# Side-chain requirements at an antibody interface with a phage tail assembly protein

The site on this Chitinibacteraceae phage tail assembly protein mixes aromatic and aliphatic side chains with charges of both signs and exposed backbone. A binder, here an antibody Fv, must cover the nonpolar surface without stranding the polar groups.

Target, possibly one domain of the protein: MNQDIQFPLVVTLSKPLRFGEEDITELRLREPCAGDFRVLANPQAVLASSLDLAAELAGLPSSVLDRLNTDDTEAVVRAVNPFLFWFR

Starting Fv: VH: QVQLVQSGAEVKKPGASVKVSCKASGYAIRDLDLNWVRQATGQGLEWMGGMWPKYGLIGYAQKFQGRVTMTTNTAISTAYMELSSLRSEDTAVYYCVRVEYIRIGNALDPKADPWGQGTLVTVSS VL: QSVLTQPPSASGTPGQRVTISCSGSSSNVGVFAVSWYQQLPGTAPKLLIYSNNKRPSGVPDRFSGSKSGTSASLAIGGLQSEDEADYYCAAESLSGELPSVFGGGTRLTVL

Predicted complex (target, then binder):
Amino acid sequence: MNQDIQFPLVVTLSKPLRFGEEDITELRLREPCAGDFRVLANPQAVLASSLDLAAELAGLPSSVLDRLNTDDTEAVVRAVNPFLFWFR
Amino acid sequence: QVQLVQSGAEVKKPGASVKVSCKASGYAIRDLDLNWVRQATGQGLEWMGGMWPKYGLIGYAQKFQGRVTMTTNTAISTAYMELSSLRSEDTAVYYCVRVEYIRIGNALDPKADPWGQGTLVTVSS
Amino acid sequence: QSVLTQPPSASGTPGQRVTISCSGSSSNVGVFAVSWYQQLPGTAPKLLIYSNNKRPSGVPDRFSGSKSGTSASLAIGGLQSEDEADYYCAAESLSGELPSVFGGGTRLTVL
């Protein structure tokens, strides 16, 4: 119901991402606060903004998410779109 | 569980403004992702904008930027949509609707339910 | 164009099955879940289907939804006279200009 989104939002990756010497198999997205939206340089660029917000909420550099495959990119977009919807 | 009750029909002249209210019961307005959708007579549905006060989120469709303002009064659990510089093509039924996000696998999917009963705004020339 | 495409009308006889199509693109239906709304004459839209194929409580199971690629479909089995209404599909979109999009609506007539 309300308070409805349980955090962290866990996005399980179909292909692991390399970060340092570790493989990341899931993204754990914390609940956003107002400050998190400051990462959005161009909110009209919805795909880039989705990846930037997801990286911030996961505590990862945005360049790591640049290597997502198509399916995992879609999953990330769908996970954060409720918070980006408004900035367009 | 959540009910949305809107203010009554309004008749306005071109150039005026209208402010439609949407009172929520069953939940605090702060927690609701509340959207506004309008429908001209015999026409389809058109998203206007919305707000989700919990996260400090407000957004408007580009078409309405500069003419629409959406606000809340949390003390009386009421949201408002104000549309200014009215034209005859703004004649429509205006709905408030709650959007809930449901976790489905890796995604958050919207569930737009319930809808307010609608408010007819007639702009006569 | 008008972002999601639906046929403007559909018809059926009581007891039959009718389908209503909704054609989108890779930036909306292809990425995001599809919802369907029923609008009876003179009333507010009512949610029939969310998340492509899920029914909210109180919606009969003769209403079903599906999605394949960039297209979605609403099926109404066991058609009843009270199903005569307008039906709209909807989805979110990657478009920066319009984050929530609707189909043009389908007027269903029960013959």
């Amino acid at each position: 119901m309300n308070q409805d989104i349980q955090f962290p939002l866990v996005v399980t990756l179909s292909k692991p991402l390399r970060f340092g010497e570790e493989d990341i198999t899931e993204l754990r997205l914390r609940e956003p606060c107002a400050g998190d939206f400051r990462v959005l340089a161009n909110p009209q660029a919805v795909l880039a903004s989705s990846l930037d917000l997801a990286a911030e909420l996961a505590g990862l550099p945005s360049s790591v998410l640049d290597r997502l495959n198509t399916d995992d990119t879609e999953a990330v977009v769908r996970a954060v779109n409720p918070f980006l919807f408004w900035f367009r | 569980q959540v009910q949305l009750v809107q203010s009554g029909a309004e008749v306005k002249k071109p150039g005026a403004s209208v402010k439609v209210s949407c009172k929520a019961s069953g939940y605090a307005i702060r927690d609701l992702d509340l959207n506004w959708v309008r429908q001209a007579t015999g026409q389809g549905l058109e998203w206007m904008g919305g707000m989700w006060p919990k996260y400090g989120l407000i957004g408007y469709a580009q078409k309405f930027q500069g003419r629409v303002t959406m606000t809340t009064n949390t003390a009386i659990s009421t949201a408002y949509m104000e549309l200014s510089s009215l034209r005859s093509e703004d004649t429509a039924v205006y709905y408030c609707v709650r959007v809930e996000y449901i976790r489905i696998g890796n995604a958050l999917d919207p569930k737009a339910d319930p809808w307010g009963q609608g408010t007819l705004v007639t702009v006569s020339s | 164009q008008s972002v999601l495409t639906q046929p403007p009308s559909a018809s059926g006889t009581p007891g039959q099955r009718v389908t209503i199509s909704c054609s989108g693109s890779s930036s909306n239906v292809g990425v995001f879940a599809v919802s369907w709304y029923q609008q009876l004459p003179g009333t507010a839209p009512k949610l029939l289907i969310y998340s492509n194929n899920k029914r909210p409580s109180g919606v009969p199971d003769r209403f079903s939804g599906s999605k394949s690629g960039t297209s979605a479909s609403l099926a109404i089995g066991g058609l009843q006279s009270e199903d005569e209404a307008d039906y709209y599909c909807a989805a979110e979109s990657l478009s920066g200009e319009l984050p929530s999009v609707f189909g043009g609506g389908t007027r269903l007539t029960v013959l």

Every structure and outcome below reflects a prediction model's view of the interface rather than a laboratory measurement. H: and L: mark the binder's heavy and light chains, and unprefixed residues belong to the target. Numbering is sequential along each chain. The baseline is the best design so far.

## The Arg78 helix and the aromatic patch

Trial 1, H:N106D + H:D109G + L:F32W: predicted binding deteriorates sharply versus the baseline. Originally, H:Asn106 hydrogen-bonds to the Thr12 backbone, H:Asp109 forms a salt bridge with Arg78, and L:Phe32 lies against Val77, Arg78 and Asn81. Glycine cannot supply that bridge, but the variant has no reliable placement, so the cause remains unresolved.

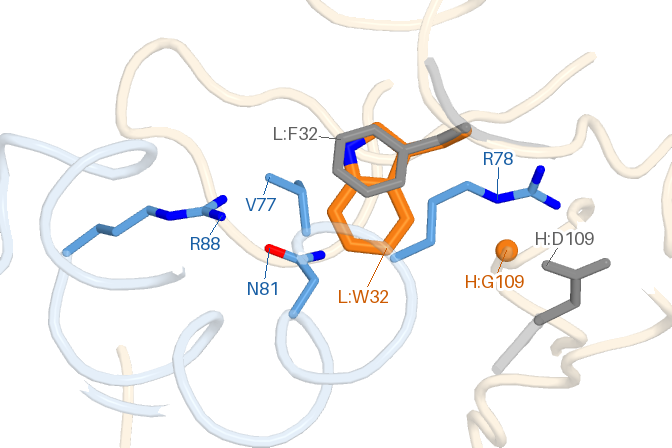
L:F32W and H:D109G overlaid on the baseline pose near Val77, Arg78 and Asn81, with old side chains gray, new ones orange and target residues blue. Here and below, any dashes link polar atoms that lie close in one sampled model; the text goes by what most predictions agree on, which may be fewer bonds.

With H:L57N + H:R103K + L:V31F in trial 2, modelled association seems to improve, and all three carry forward. H:Asn57 gives up leucine's contacts with Phe37, Phe83 and Phe87, keeps Trp86 and hydrogen-bonds to the Pro82 backbone. H:Lys103 retains the Val10 backbone bond and adds Leu9. L:Phe31 rests against Glu74, Val77 and Arg78, which valine only grazes. Any of these changes could contribute.

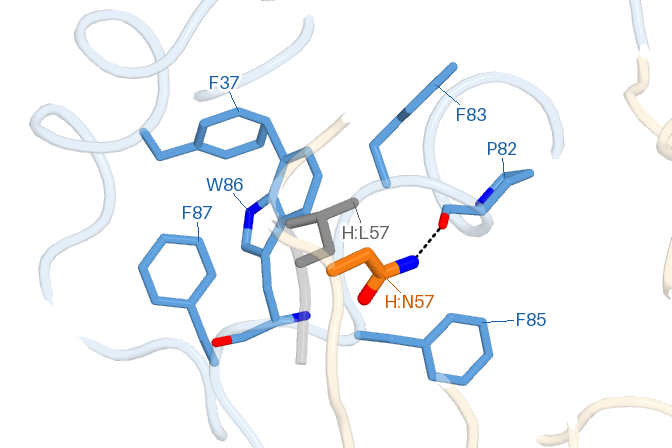
H:L57N beside Phe37, Pro82, Phe83 and Trp86.

## CDR-H3 and CDR-L1

Trial 3 examines H:L108I. Predicted binding is diminished. In CDR-H3, H:Leu108 contacts Ile5, Leu9, Pro82 and Phe83 and shares a backbone hydrogen bond with Arg78. Isoleucine gains Ala79 but loses Phe83 and that bond, suggesting that branching next to the backbone fits this hydrophobic cluster poorly.

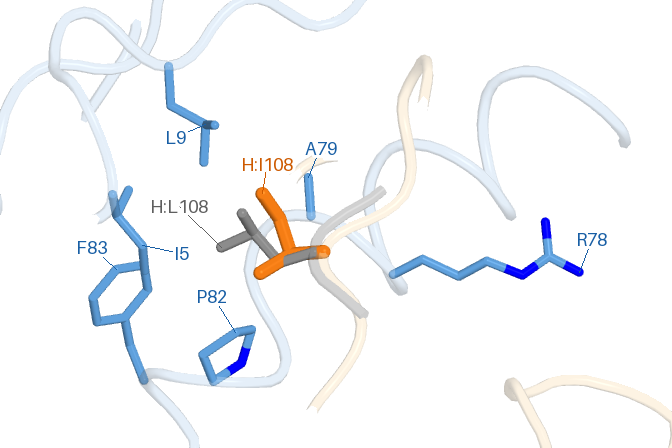
H:L108I among Ile5, Leu9, Arg78, Pro82 and Phe83.

Should H:Y101T be made, as in trial 4, recognition is expected to deteriorate greatly. Threonine keeps tyrosine's Pro82 contact and adds Ile5, but H:Leu108 loses Ile5 and H:Glu100 loses Gln3. The ring may therefore help position the surrounding loop.

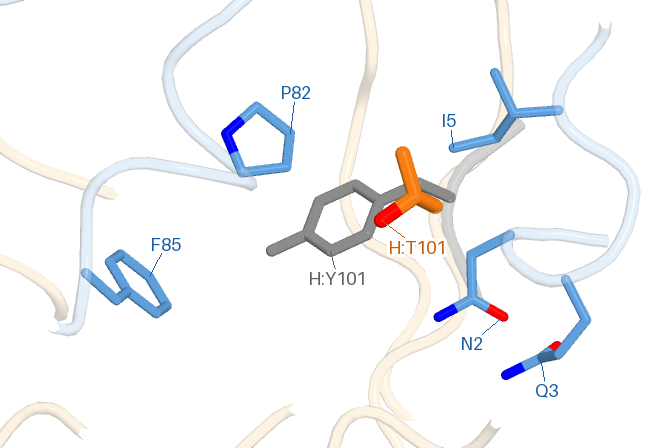
H:Y101T near Gln3, Ile5 and Pro82.

Model output for trial 5, H:K103E + H:L108I + L:G30S, indicates severely impaired binding. The set reverses a charge beside Leu9 and Val10, repeats the unfavorable isoleucine, and replaces a glycine that lacks a stable target contact. The complex is too uncertain to show which matters most.

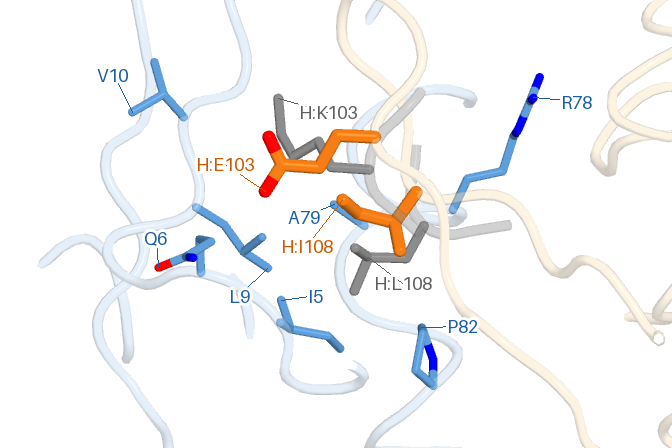
H:L108I and H:K103E near Leu9, Val10 and Pro82.

Trial 6, L:F32H: computed binding deteriorates versus the baseline. In CDR-L1, phenylalanine touches Arg78 and Asn81, whereas histidine keeps only Asn81. The larger, less polar ring probably covers the arginine side chain better.

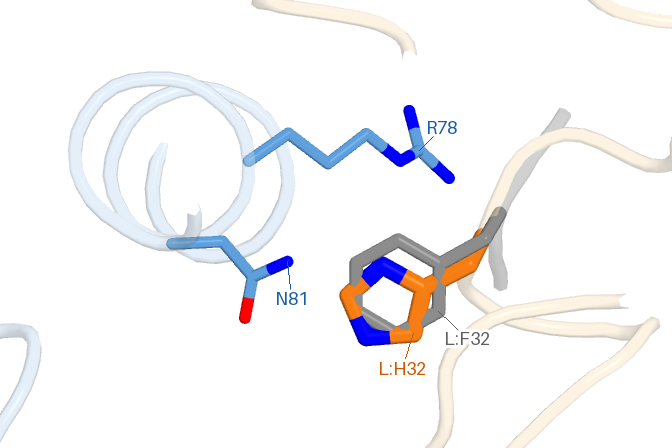
L:F32H beside Arg78 and Asn81.

With H:E100Q in trial 7, predicted association seems to improve, and the substitution is retained. Both side chains touch Gln3, but H:Arg98 now hydrogen-bonds to Gln3 and H:Tyr101 regains Ile5, while H:Tyr27 loses Asn2. Removing the charge at nearly constant size may let CDR-H3 settle more favorably.

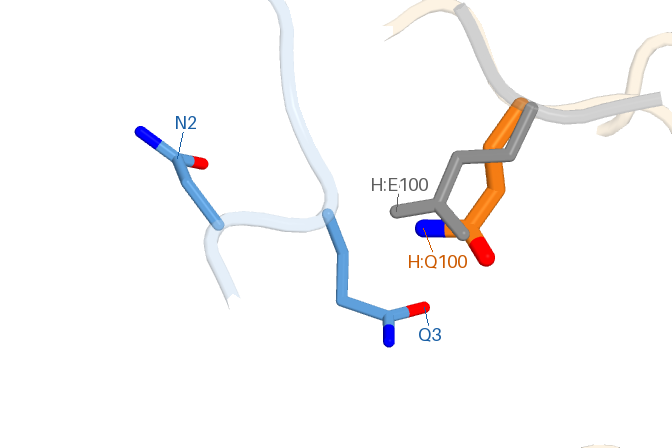
H:E100Q beside Asn2 and Gln3.

## CDR-H2 and the light-chain loops

Trial 8 examines H:N57L + H:K103L + L:S93T. Predicted binding is essentially unaffected, and the baseline stands. H:Leu57 trades the Pro82 backbone bond for the aromatic patch, H:Leu103 keeps Leu9 but loses the Val10 bond, and the L:Thr93 backbone gains a hydrogen bond to Arg88. Gains and losses may cancel.

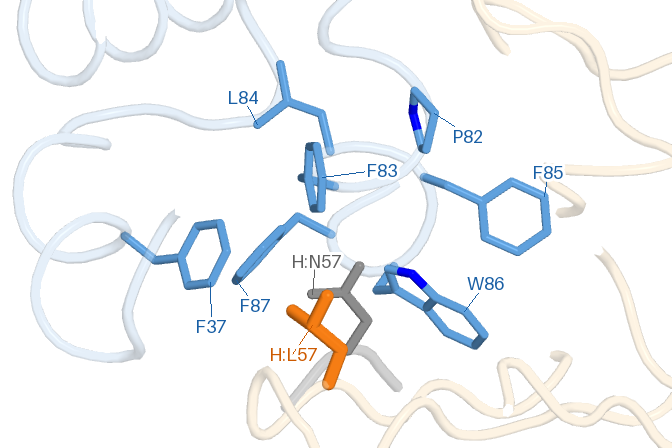
H:N57L among Phe37, Phe83, Trp86 and Phe87.

Should L:L94V be made (trial 9), recognition is expected to continue largely unaltered, so leucine stays. Either side chain only brushes Val46 and Val77 from CDR-L3, which presumably leaves little packing to lose on shortening.

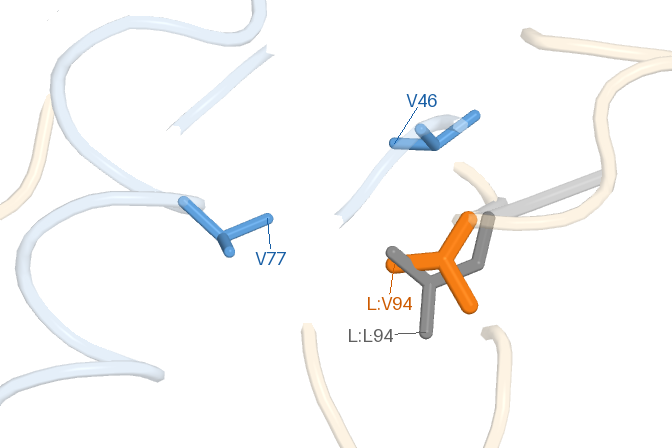
L:L94V near Val46 and Val77.

For H:Y55K + L:E92Q + L:L94I in trial 10, the model reports greatly impaired binding. In the baseline, H:Tyr55 of CDR-H2 hydrogen-bonds to Glu31 and contacts Pro32 and Phe83, L:Glu92 bonds to Asn81, and L:Leu94 is peripheral. Lysine could complement Glu31 but lacks the ring, a possible cost that cannot be checked without a dependable structure.

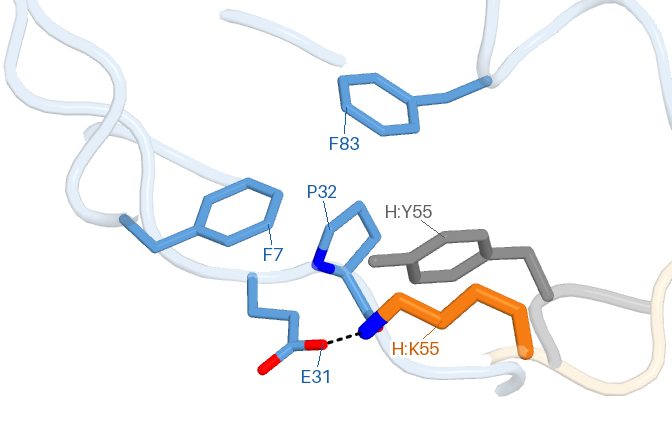
H:Y55K near Glu31, Pro32 and Phe83.

Trial 11, H:D33A + L:F31L + L:E92Q: predicted binding improves, and all three enter the baseline. In CDR-H1, H:Ala33 touches Trp86, which aspartate no longer does in the preceding baseline, and H:Tyr101 also gains Trp86. L:Leu31 loses Val77 but keeps Glu74 and Arg78, while L:Gln92 preserves the Asn81 hydrogen bond. Removing two carboxylates may ease burial enough to offset hydrogen bonds lost from H:Asn57 to Pro82 and H:Arg98 to Gln3, though no substitution is isolated.

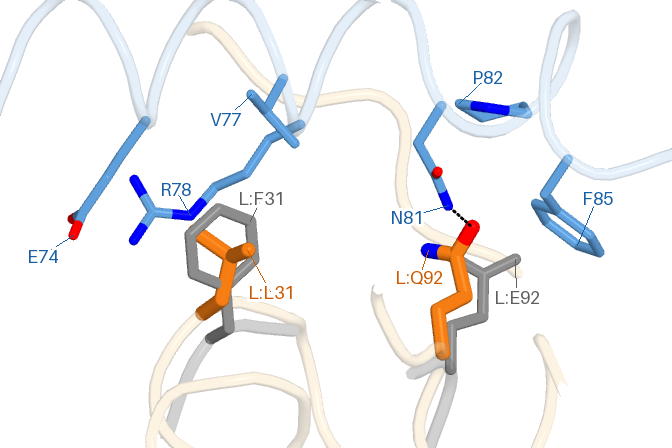
L:F31L and L:E92Q along Glu74, Val77, Arg78 and Asn81.

## Heavy-chain loops around Pro82, Trp86 and Glu31

With H:G59R + H:I102S + H:L108N in trial 12, modelled association seems to deteriorate sharply. H:Arg59 exchanges glycine's backbone pairing with Trp86 for bonds to the Pro43 and Leu84 backbones, and neither side chain at H:102 steadily engages the target. H:Asn108 bonds to the Ala79 backbone but loses Leu9 and Phe83. An amide in this hydrophobic cluster plausibly costs more than its hydrogen bond repays.

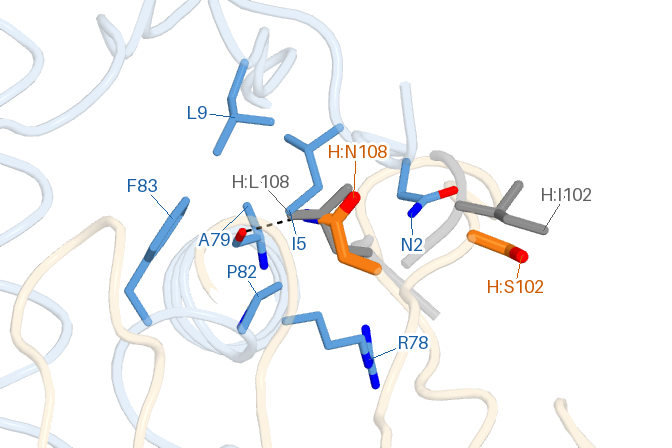
H:L108N and H:I102S with Ile5, Leu9, Ala79 and Phe83.

Trial 13 examines H:L32E. Computed binding is about the same, and the substitution is not kept. H:Gln100 regains Gln3, but neither leucine nor glutamate at this CDR-H1 position has a lasting target contact, which likely explains the tolerance.

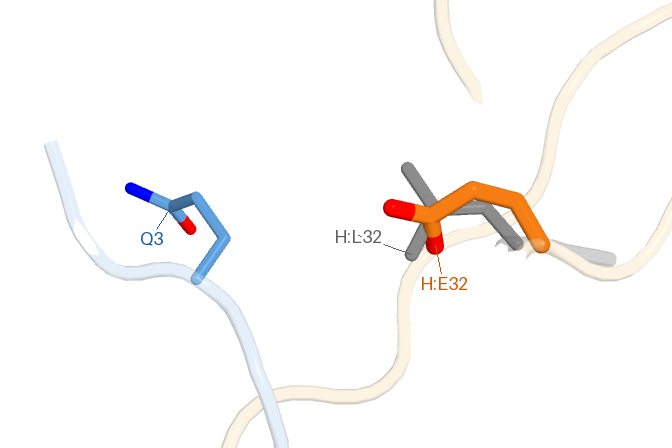
H:L32E with Gln3.

Should H:L32D + H:Y55R + L:P99H be made (trial 14), recognition is predicted to deteriorate. H:Asp32 remains unengaged. H:Arg55 keeps Phe83 and forms a salt bridge with Glu31, but H:Lys54 loses its own, suggesting that the cations compete. L:His99 retains proline's Phe85 contact but not Arg88, and Trp86 loses contacts with H:Gly59 and H:Tyr101.

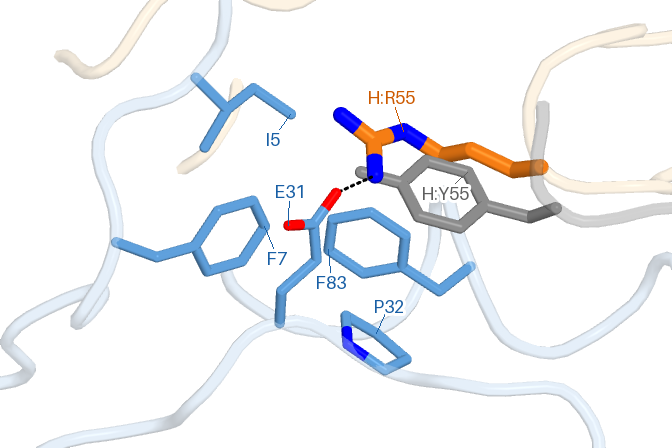
H:Y55R beside Glu31, Pro32 and Phe83.

Model output for trial 15, H:L32Y + H:Y55R + L:G30Y, shows severely impaired binding. Arginine again replaces the tyrosine facing Glu31, while rings replace the unengaged H:Leu32 and L:Gly30, which skims Arg78. Crowding at the glycine site is conceivable, but no trustworthy pose is available to explain the result.

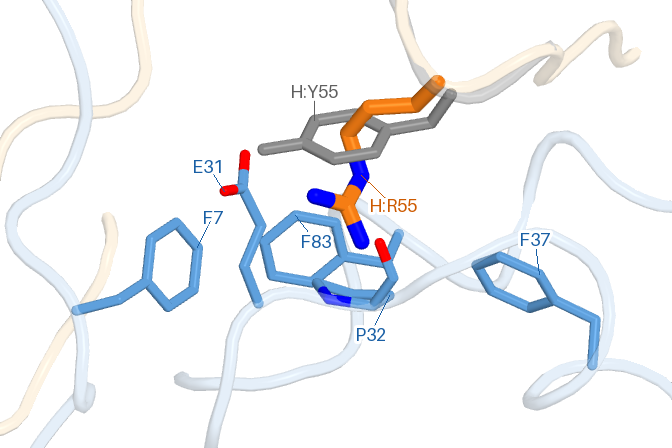
H:Y55R overlaid on the baseline pose near Glu31, Phe37 and Phe83.

Trial 16, H:Y101S + H:A107V + L:L31E: predicted binding falls far below the baseline. The pose shifts. H:Ser101 keeps Pro82 but trades Trp86 for Ile5, and H:Val107 adds Ala75 to alanine's Arg78 contact. L:Glu31 replaces leucine's packing with a negative charge near Glu74. Repulsion and loss of the ring may both contribute.

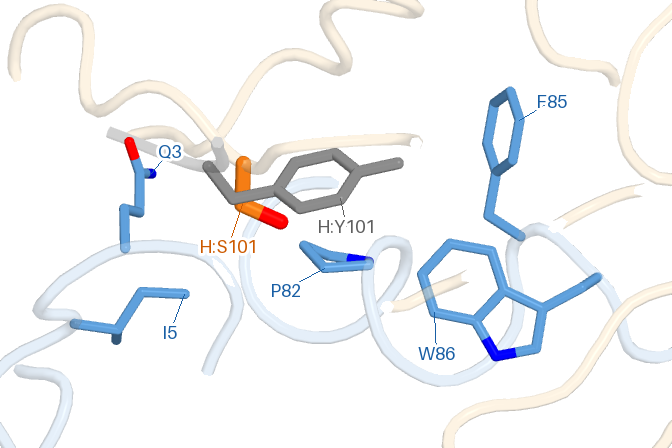
H:Y101S near Ile5, Pro82 and Trp86.

## The interface as a whole

The best design, from trial 11, carries H:D33A + H:L57N + H:E100Q + H:R103K + L:V31L + L:E92Q. Its interface is confidently modelled, and its predicted binding is far better than that of the starting Fv.

Final Fv: VH: QVQLVQSGAEVKKPGASVKVSCKASGYAIRDLALNWVRQATGQGLEWMGGMWPKYGNIGYAQKFQGRVTMTTNTAISTAYMELSSLRSEDTAVYYCVRVQYIKIGNALDPKADPWGQGTLVTVSS VL: QSVLTQPPSASGTPGQRVTISCSGSSSNVGLFAVSWYQQLPGTAPKLLIYSNNKRPSGVPDRFSGSKSGTSASLAIGGLQSEDEADYYCAAQSLSGELPSVFGGGTRLTVL

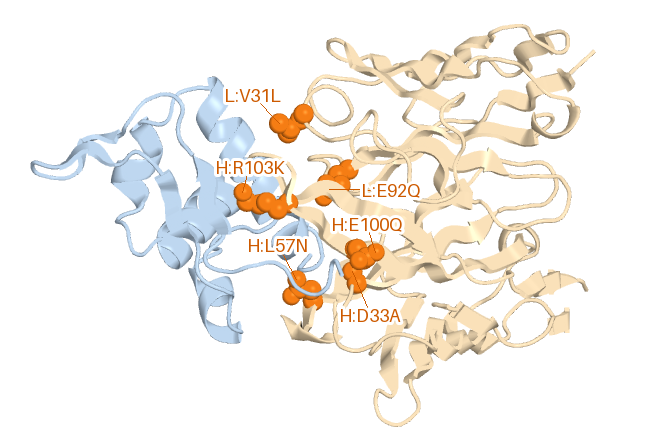
The final complex, with the target pale blue, the binder pale orange and side chains differing from the start as orange spheres.

The predictions favor a nonpolar center: leucine at H:108 against Ile5, Leu9, Pro82 and Phe83, tyrosine at H:101 over Pro82 and Trp86, and phenylalanine at L:32 against Arg78 and Asn81. Single substitutions support each choice, as well as glutamine over glutamate at H:100. H:Trp47 and H:Trp52, never varied, also cover the aromatic patch.

Evidence for the surroundings comes from modelled contacts and grouped substitutions. It favors H:Lys54 and H:Tyr55 facing Glu31, hydrogen bonds to the target backbone from H:Asn57, H:Lys103 and H:Asn106, and uncharged residues at H:33, L:31 and L:92. The predictions disfavor small side chains at H:101, isoleucine at H:108 and histidine at L:32. Less certainly, they argue against a polar H:108, a cation at H:55 and an acid beside Glu74.